# Antibody Fv variants against dynein light chain

The target is dynein light chain from sordariomyceta.

Target sequence: MPGQNEKEAVPSKDQVDAQVKSADMSDEMQQEAIEIAQEAMLKFNIEKDIAQHIKKTFDDRKGPTWHCIVGRNFGSFVTHETKHFIYFYLGHCAILLFKTQ

Starting antibody heavy (HC) and light (LC) chains, each numbered sequentially: VH: EVTLKESGPALVKPTQTLTLTCTFSGFPFSKILLLIGWIRQPPGKALEWLANILSDDFKNYNPSLKNRLTISKDTSKNQVVLTMTNMDPVDTATYYCARIYGTKDFVWGQGTMVTVSS VL: DIQMTQSPSSLSASVGDRVTITCLASEDVDIFLAWYQQKPGKAPKLLIYAASNLQSGVPSRFSGSGSGTDYTLTISSLQPEDFATYYCQQILSGPWTFGGGTKVEIK

Predicted complex (target, then binder):
């Protein structure tokens, strides 16, 4: 994964096995990303649909334009808006979420 | 104190429609990761998930039973309702509702036994 | 659908014995696996969530381990109150299927 500012995950009692690997994002927004990803995984079984839910939710709440990739094994290198990037795992599911423009 | 209680008929005839109500208390049904689901257990057999509904009205159904199941909520009455059509004796089971919040906060009702026979 | 196979279907053990119960998934369920205890006439009680995390109020003699398709529930020192049937459940993908159960009898 591209080198981004890394922050240690802040555990919460509602959070399950989230491991933030790289982030340039406020702690509050990181927690929101994790919760929305958990919701998406409750609702959808297919990685594309999970990614779509996360992206659309962030576009609606934080303004466009967000991008989301969900999978188990992928390489990536992206340019993102400052303070708007997170790469994390829920179990073995990798989630990359970032904003452009 | 979180509680859930199942209610409905104890006896249903084959082909009839079963309606079960889960009445809950001790929490608002409003948080993003909160769901209420229905699970059944035939006597002496394994548990089988049936359906669940999330606080935003998103619904999941067991695909093998999807054509027979409808789940809904009435938040003004603190109720979740399951309807199952075309009942058959093999559907005889204890029916549970359960509250699940996130991945670790599970609370089950006491269950209600439903017998399907002529 | 993801099938969950538990073994053994039943076992007998003495108070103080170490008991292990295995759950095999037909597909990788990651860590999205729960373990339940059910006593006769009662609703199931959650013991372990996310494969290895002990639920609040559950005695420390219970533990869960595993990854991928293979998961284990262990009772390190069986107590008389542990007479019950134990179920695993995957919560990765709907339908959220349960294992067939393991009945634990105390000699």
């Amino acid at each position: 994964m591209p080198g981004q500012n890394e922050k240690e995950a802040v555990p919460s009692k509602d959070q399950v096995d989230a491991q933030v690997k790289s982030a340039d994002m406020s702690d509050e927004m990181q927690q929101e990303a994790i919760e929305i990803a958990q919701e998406a995984m409750l609702k959808f079984n297919i990685e594309k649909d999970i990614a779509q839910h996360i992206k659309k939710t962030f576009d609606d709440r934080k303004g466009p334009t967000w991008h989301c990739i969900v999978g188990r094994n992928f390489g990536s290198f992206v340019t993102h808006e400052t303070k708007h990037f997170i790469y994390f795992y829920l179990g073995h599911c990798a989630i990359l979420l970032f904003k452009t423009q | 104190e979180v509680t859930l209680k199942e209610s409905g008929p104890a006896l249903v005839k084959p082909t009839q429609t079963l309606t079960l109500t889960c009445t809950f208390s001790g929490f608002p049904f409003s948080k993003i990761l909160l769901l209420i689901g229905w699970i059944r257990q035939p006597p002496g057999k394994a548990l089988e998930w049936l359906a669940n509904i999330l606080s935003d009205d998103f619904k999941n159904y067991n695909p093998s039973l999807k054509n027979r199941l409808t789940i809904s909520k009435d938040t003004s009455k603190n109720q979740v309702v399951l309807t199952m059509t075309n009942m058959d004796p093999v559907d005889t089971a204890t029916y549970y509702c359960a509250r699940i919040y996130g991945t670790k906060d599970f609370v089950w009702g006491q269950g209600t036994m439903v017998t399907v026979s002529s | 659908d993801i099938q969950m196979t538990q073994s053994p279907s039943s076992l007998s053990a003495s108070v103080g014995d170490r008991v292990t119960i295995t759950c095999l998934a037909s597909e990788d369920v990651d860590i999205f696996l729960a373990w339940y205890q059910q006593k006769p006439g009662k609703a199931p009680k959650l013991l372990i969530y996310a494969a290895s995390n002990l639920q609040s109020g559950v005695p420390s003699r219970f533990s869960g381990s595993g990854s991928g398709t293979d998961y284990t529930l262990t009772i390190s020192s069986l107590q008389p109150e542990d007479f019950a049937t134990y179920y695993c459940q995957q919560i990765l993908s709907g339908p959220w299927t349960f294992g067939g159960g393991t009945k634990v009898e105390i000699k």

All structures and binding effects described here are computed predictions, not measurements.

## Trial 1: HC I32Y + HC K104Y + LC I31N

HC I32Y + HC K104Y + LC I31N ranks worse than the starting design, which remains the reference, meaning the best design so far and the basis of the next trial. Originally, HC I32 rests on target E39, HC K104 on target K13 and LC I31 on target G91. The variant cannot be placed reliably on the target, and no single mutation can be blamed.

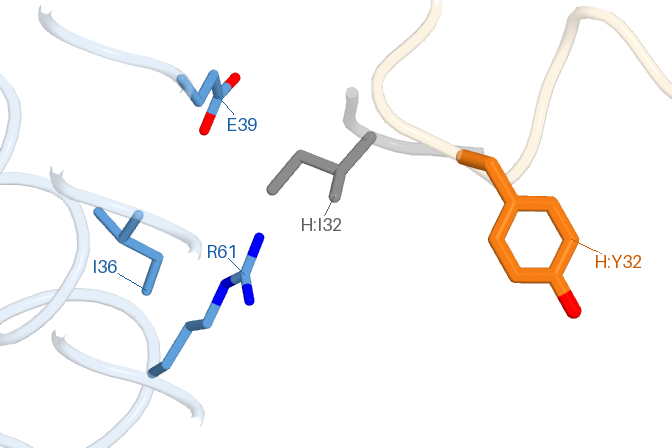
HC I32Y is overlaid on the reference pose near target I36, E39 and R61, with the old side chain gray, the new one orange and target residues blue. Here and below, any dashes link polar atoms that lie close in one sampled model; the text counts only contacts that most of the models share.

## Trial 2: HC L35A

With HC L35A, predicted binding is essentially unchanged. This CDR-H1 leucine only grazes target L42, and alanine makes no lasting contact, so there seems to be little to lose. The reference keeps leucine.

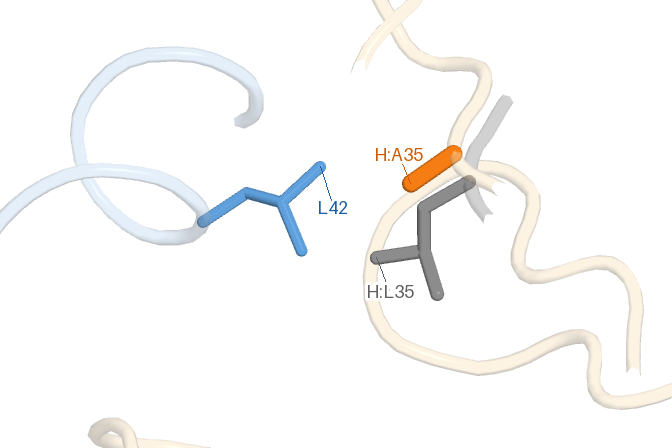
HC L35A is shown beside target L42.

## Trial 3: HC F58A

HC F58A is expected to reduce affinity and is not kept. The CDR-H2 phenylalanine lies against target K43 and F44, where a ring can meet both the hydrocarbon stem of lysine and another aromatic ring. Alanine probably gives up that packing, although the variant's binding mode is uncertain.

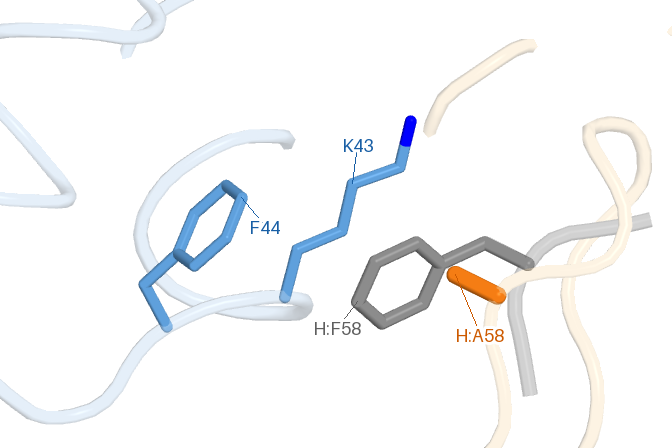
HC F58A is overlaid on the reference pose with target K43 and F44.

## Trial 4: HC I32F + HC F58V + LC D28E

The variant HC I32F + HC F58V + LC D28E is less likely to bind, by the model, and is dropped. In the reference, HC I32 touches target E39, HC F58 covers target K43 and F44, and LC D28 forms a salt bridge with target R72. The new contacts cannot be assigned with confidence. Loss of the HC F58 ring is a plausible cause given trial 3, but the other mutations may contribute.

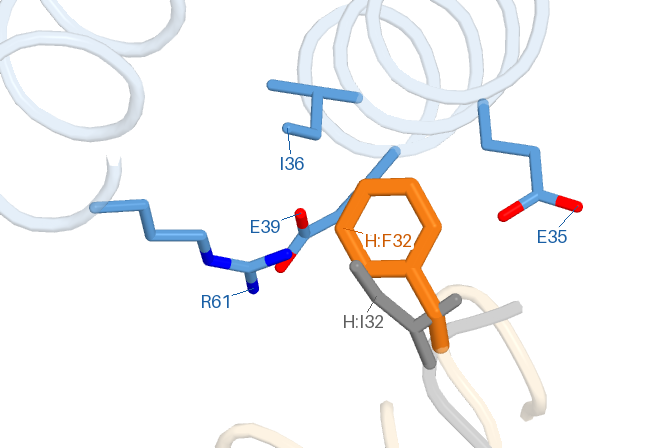
HC I32F is superimposed on the reference pose among target E35, I36, E39 and R61.

## Trial 5: LC F32A

Predicted affinity is lower with LC F32A, so the reference stands. The CDR-L1 ring sits against target M41, and methionine's flexible, sulfur-containing side chain is generally a good partner for aromatics. No dependable pose emerges for the variant, but alanine is presumably too short to replace this contact.

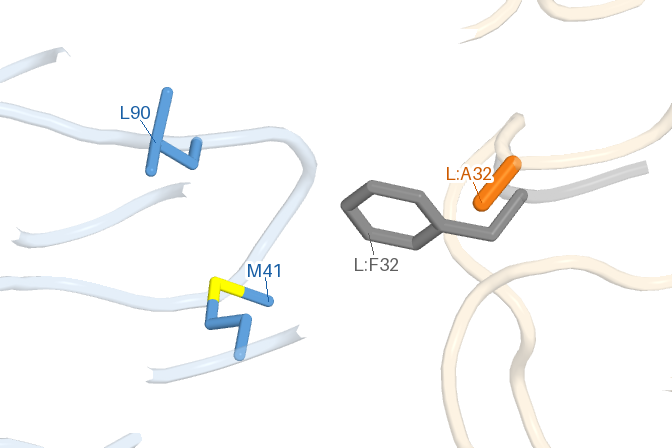
LC F32A is overlaid on the reference pose near target M41 and L90.

## Trial 6: HC L54F

HC L54F ranks far better and becomes the reference. Leucine at this CDR-H2 position contacts target K43, whereas phenylalanine reaches target L42 as well. Nearby, HC N60 gains a hydrogen bond to the backbone of target K43. The broader ring likely covers more nonpolar surface and may settle the loop into a position that permits this bond.

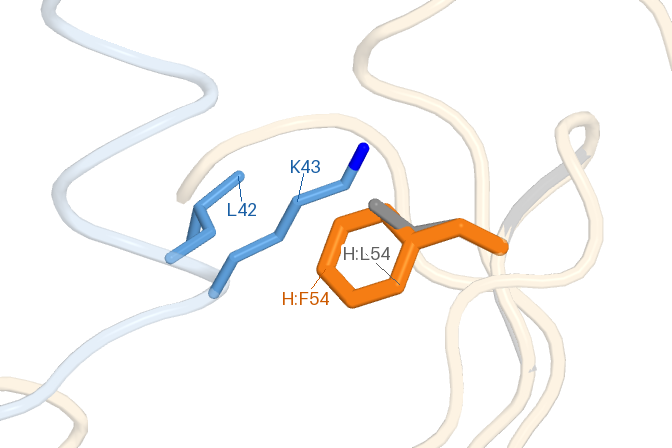
HC L54F is shown with target L42 and K43, with the old binder laid onto the new pose.

## Trial 7: HC G102L

Predicted binding is sharply reduced by HC G102L, which is discarded. The CDR-H3 glycine just brushes target L42, while leucine presses against target Q38, M41 and L42. HC L35 also gains contact with target L42, and HC F54 with target E39.

However, HC I32 leaves target E39, and the hydrogen bonds from HC N60 to target K43 and from the LC G94 backbone to target N45 disappear. The added bulk, or the loss of glycine's flexibility, may shift the whole interface. New local contacts can come at a larger cost elsewhere.

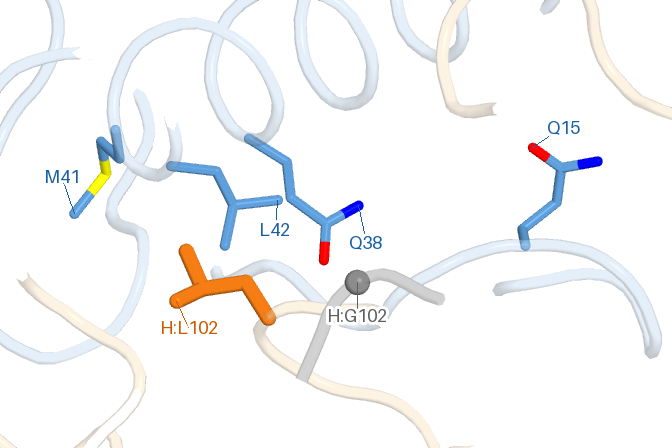
HC G102L is shown among target Q15, Q38, M41 and L42.

## Trial 8: HC T103F

HC T103F is expected to enhance affinity and is carried forward. Threonine at this CDR-H3 position contacts only target V16. Phenylalanine keeps that contact and extends to target Q38, M41 and L42, while LC D30 gains a hydrogen bond to the backbone of target C93. This largely nonpolar patch is the one leucine reaches in trial 7, but HC position 103 appears to have room for a large side chain without displacing other contacts.

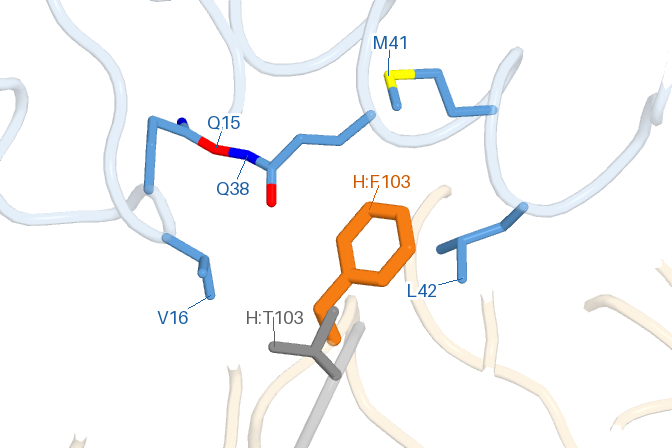
HC T103F is shown with target Q15, V16, Q38, M41 and L42.

## Trial 9: HC S30D + LC I91L + LC G94L

With HC S30D + LC I91L + LC G94L, predicted affinity is higher, and all three mutations enter the reference. Neither HC position 30 in CDR-H1 nor LC position 91 in CDR-L3 steadily touches the target before or after. LC L94 retains glycine's backbone hydrogen bond to target N45.

The differences lie elsewhere: HC Y101 now meets target D14, and HC K104 lies against target K13 and hydrogen-bonds to its backbone, while LC D30 loses its bond to target C93. An indirect adjustment of the loops is possible, but no individual mutation can be credited.

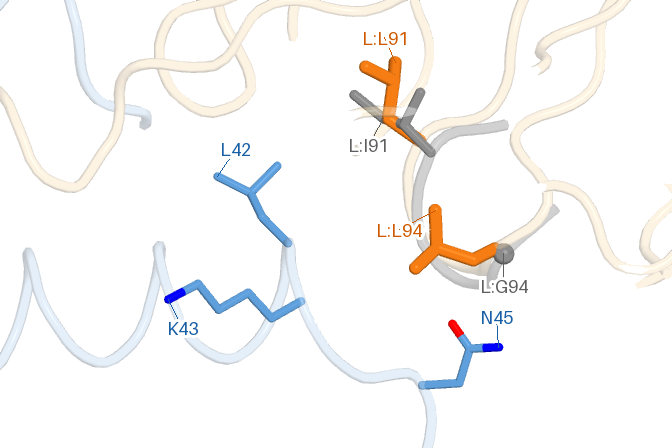
LC G94L and LC I91L are shown with target L42, K43 and N45.

## Trial 10: LC L92G

LC L92G ranks about level with the reference and is not adopted. The CDR-L3 leucine only skims target M41 and N45, and glycine has no stable contact. HC K104 also loses its packing against target K13, apparently at little cost.

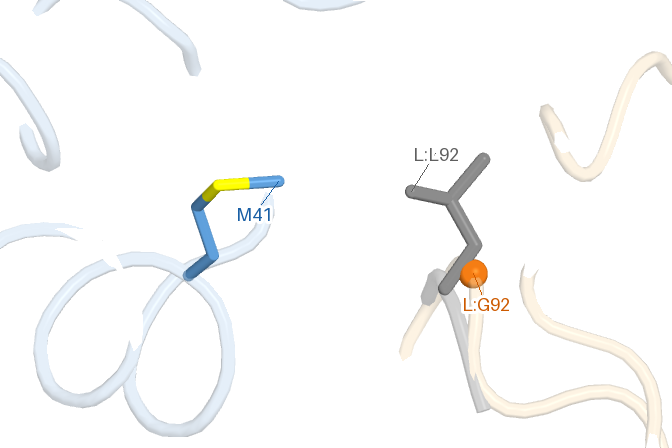
LC L92G is shown beside target M41.

## Trial 11: LC L92F

LC L92F leaves predicted affinity about the same, so leucine stays. The ring turns leucine's marginal contacts with target M41 and N45 into nothing lasting. HC F103 regains contact with target V16, while HC K104 loses its packing against target K13 and LC D30 loses a hydrogen bond to target H92. Together with trial 10, this suggests that size matters little here.

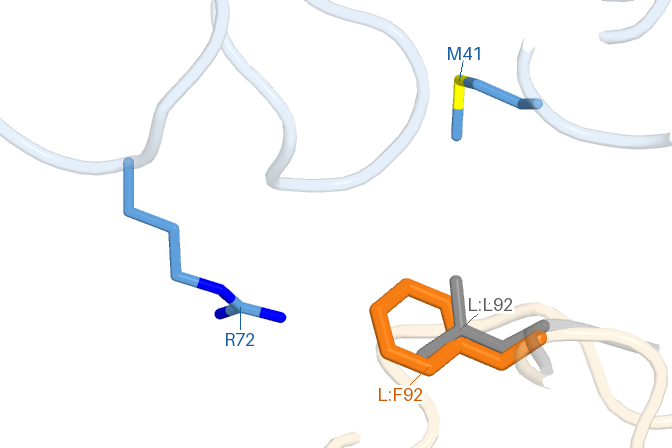
LC L92F is shown near target M41 and R72.

## Trial 12: LC D28K

By the model, the LC D28K variant is about as likely to bind as the reference, which is retained. The CDR-L1 aspartate forms a salt bridge with target R72, whereas lysine finds no steady partner. Tolerance of a charge reversal suggests that this bridge contributes little, as is common when water competes for the charged groups.

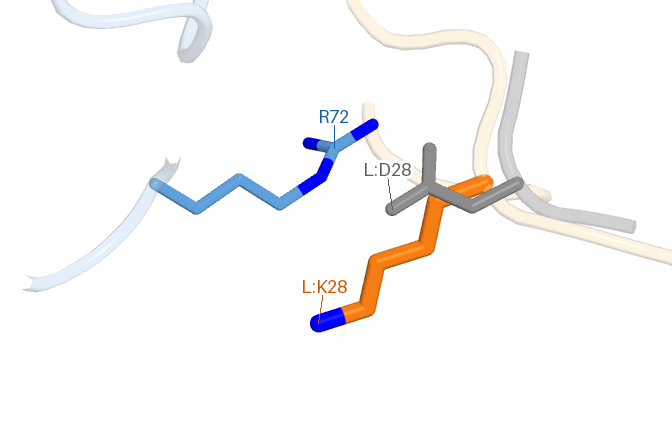
LC D28K is shown with target R72.

## Trial 13: HC F58E + LC D28Y + LC W96Y

HC F58E + LC D28Y + LC W96Y ranks far worse and is set aside. HC E58 still touches target K43 but no longer F44. LC Y28 lies against target R72 in place of the salt bridge, and in CDR-L3, LC Y96 trades tryptophan's packing against target L42 for a hydrogen bond to its backbone.

LC S93 gains a hydrogen bond to target N45, but HC I32 loses target I36 and HC N60 loses its bond to target K43. Poorer nonpolar coverage of target L42 and F44 is a reasonable explanation, though the mutations are not tested separately.

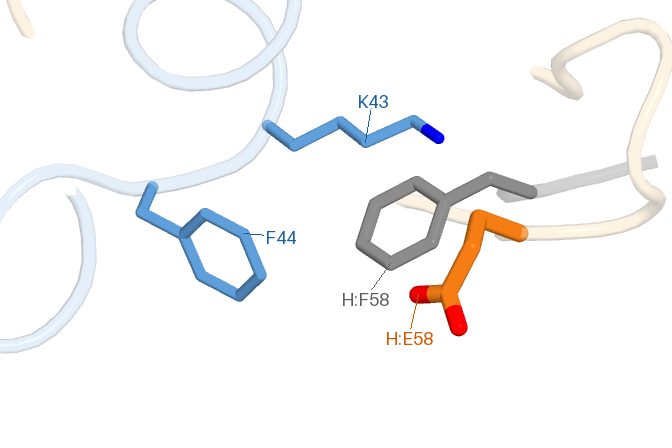
HC F58E is shown with target K43 and F44.

## Trial 14: LC I31K

Predicted binding is about the same with LC I31K, and the mutation is not kept. The CDR-L1 isoleucine rests on the target loop at G91, while lysine makes no persistent contact. HC Y101 also separates from target D14. Neither contact seems essential.

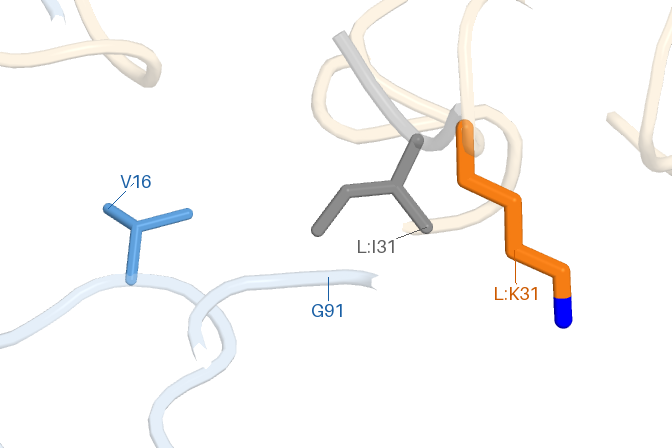
LC I31K is shown near target V16 and G91.

## Trial 15: HC Y101N

HC Y101N is expected to have little effect on affinity, and the reference keeps tyrosine. Asparagine gives up this CDR-H3 position's contact with target D14, and HC K104 stops packing against target K13, while HC F103 picks up target V16. Either the lost contacts are minor or the gain offsets them.

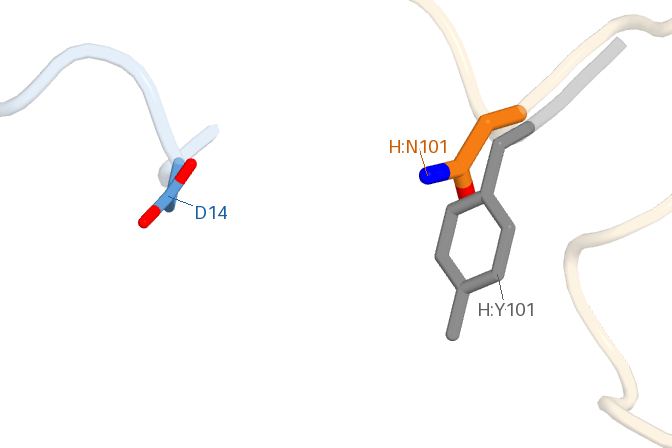
HC Y101N is shown beside target D14.

## Trial 16: HC F58K

With HC F58K, predicted affinity is lower, so phenylalanine stays. Both side chains touch target K43 and F44, so the contacts alone do not explain the result. A flexible, charged chain is probably a poor substitute for a flat nonpolar ring, particularly beside another lysine. A preference for the ring also fits the alanine, valine and glutamate variants.

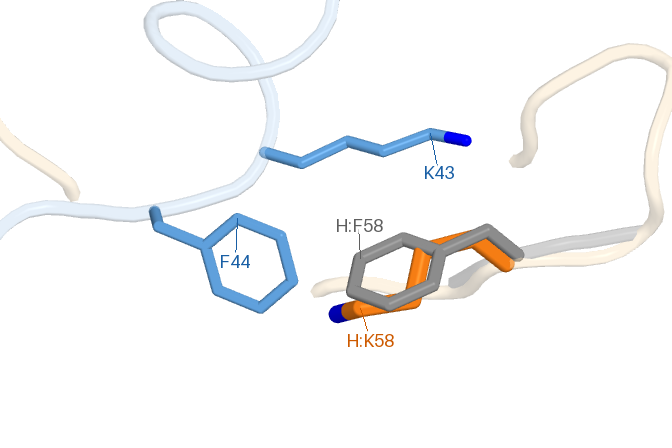
HC F58K is shown against target K43 and F44.

## Trial 17: HC D56R + HC Y101S + LC L94T

HC D56R + HC Y101S + LC L94T makes the antibody far less likely to bind, by the model, and is rejected. In the reference, HC D56 in CDR-H2 forms a salt bridge with target K43 despite lying near the like-charged target E39. HC Y101 touches target D14, and the LC L94 backbone bonds to target N45.

The variant has no trustworthy pose. Arginine could replace attraction to target K43 with repulsion, but its effect cannot be separated from those of the other mutations.

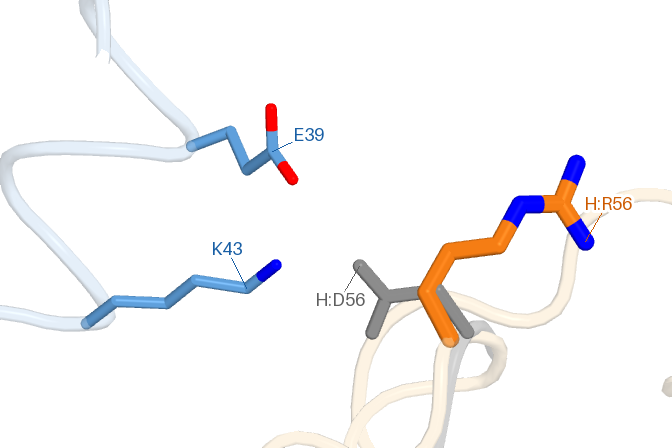
HC D56R is overlaid on the reference pose with target E39 and K43.

## HC S30D + HC L54F + HC T103F + LC I91L + LC G94L

The best design overall is the reference from trial 9, which includes the mutations of trials 6 and 8. It ranks far better than the start, and its interface is predicted with confidence.

Final sequences: VH: EVTLKESGPALVKPTQTLTLTCTFSGFPFDKILLLIGWIRQPPGKALEWLANIFSDDFKNYNPSLKNRLTISKDTSKNQVVLTMTNMDPVDTATYYCARIYGFKDFVWGQGTMVTVSS VL: DIQMTQSPSSLSASVGDRVTITCLASEDVDIFLAWYQQKPGKAPKLLIYAASNLQSGVPSRFSGSGSGTDYTLTISSLQPEDFATYYCQQLLSLPWTFGGGTKVEIK

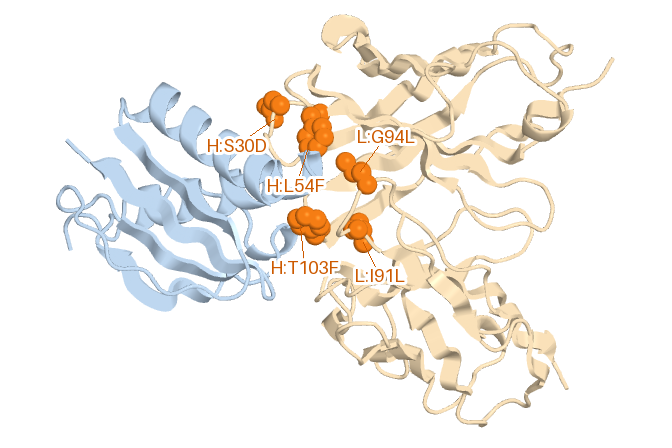
The final complex is shown with the target pale blue, the binder pale orange and the side chains that differ from the start as orange spheres.

## What this target wants from a binder

The predictions favor aromatic side chains over target M41, L42, K43 and F44, where a helix ends and a loop begins. Single mutations support phenylalanine at four positions: HC F54 against target L42 and K43, HC F58 against target K43 and F44, HC F103 against target Q38, M41 and L42, and LC F32 against target M41. LC W96 on target L42, and HC I32 and L33 along the helix around target E39, extend this nonpolar packing, although their contributions are not isolated.

Polar contacts surround this core in the favored model. The acidic HC D56 pairs with target K43, HC N60 bonds to that residue's backbone, LC D30 engages target R72 and H92, and the LC L94 backbone bonds to target N45. By contrast, LC positions 28, 31 and 92 and HC positions 35 and 101 tolerate the single substitutions tried.

The predictions disfavor a small or charged residue in place of HC F58, removal of the LC F32 ring, and a bulky residue such as leucine at HC G102. Reversing the charge of HC D56 is also suspect, on less direct evidence. Added bulk is favored where it covers nonpolar target surface while leaving the surrounding hydrogen bonds intact.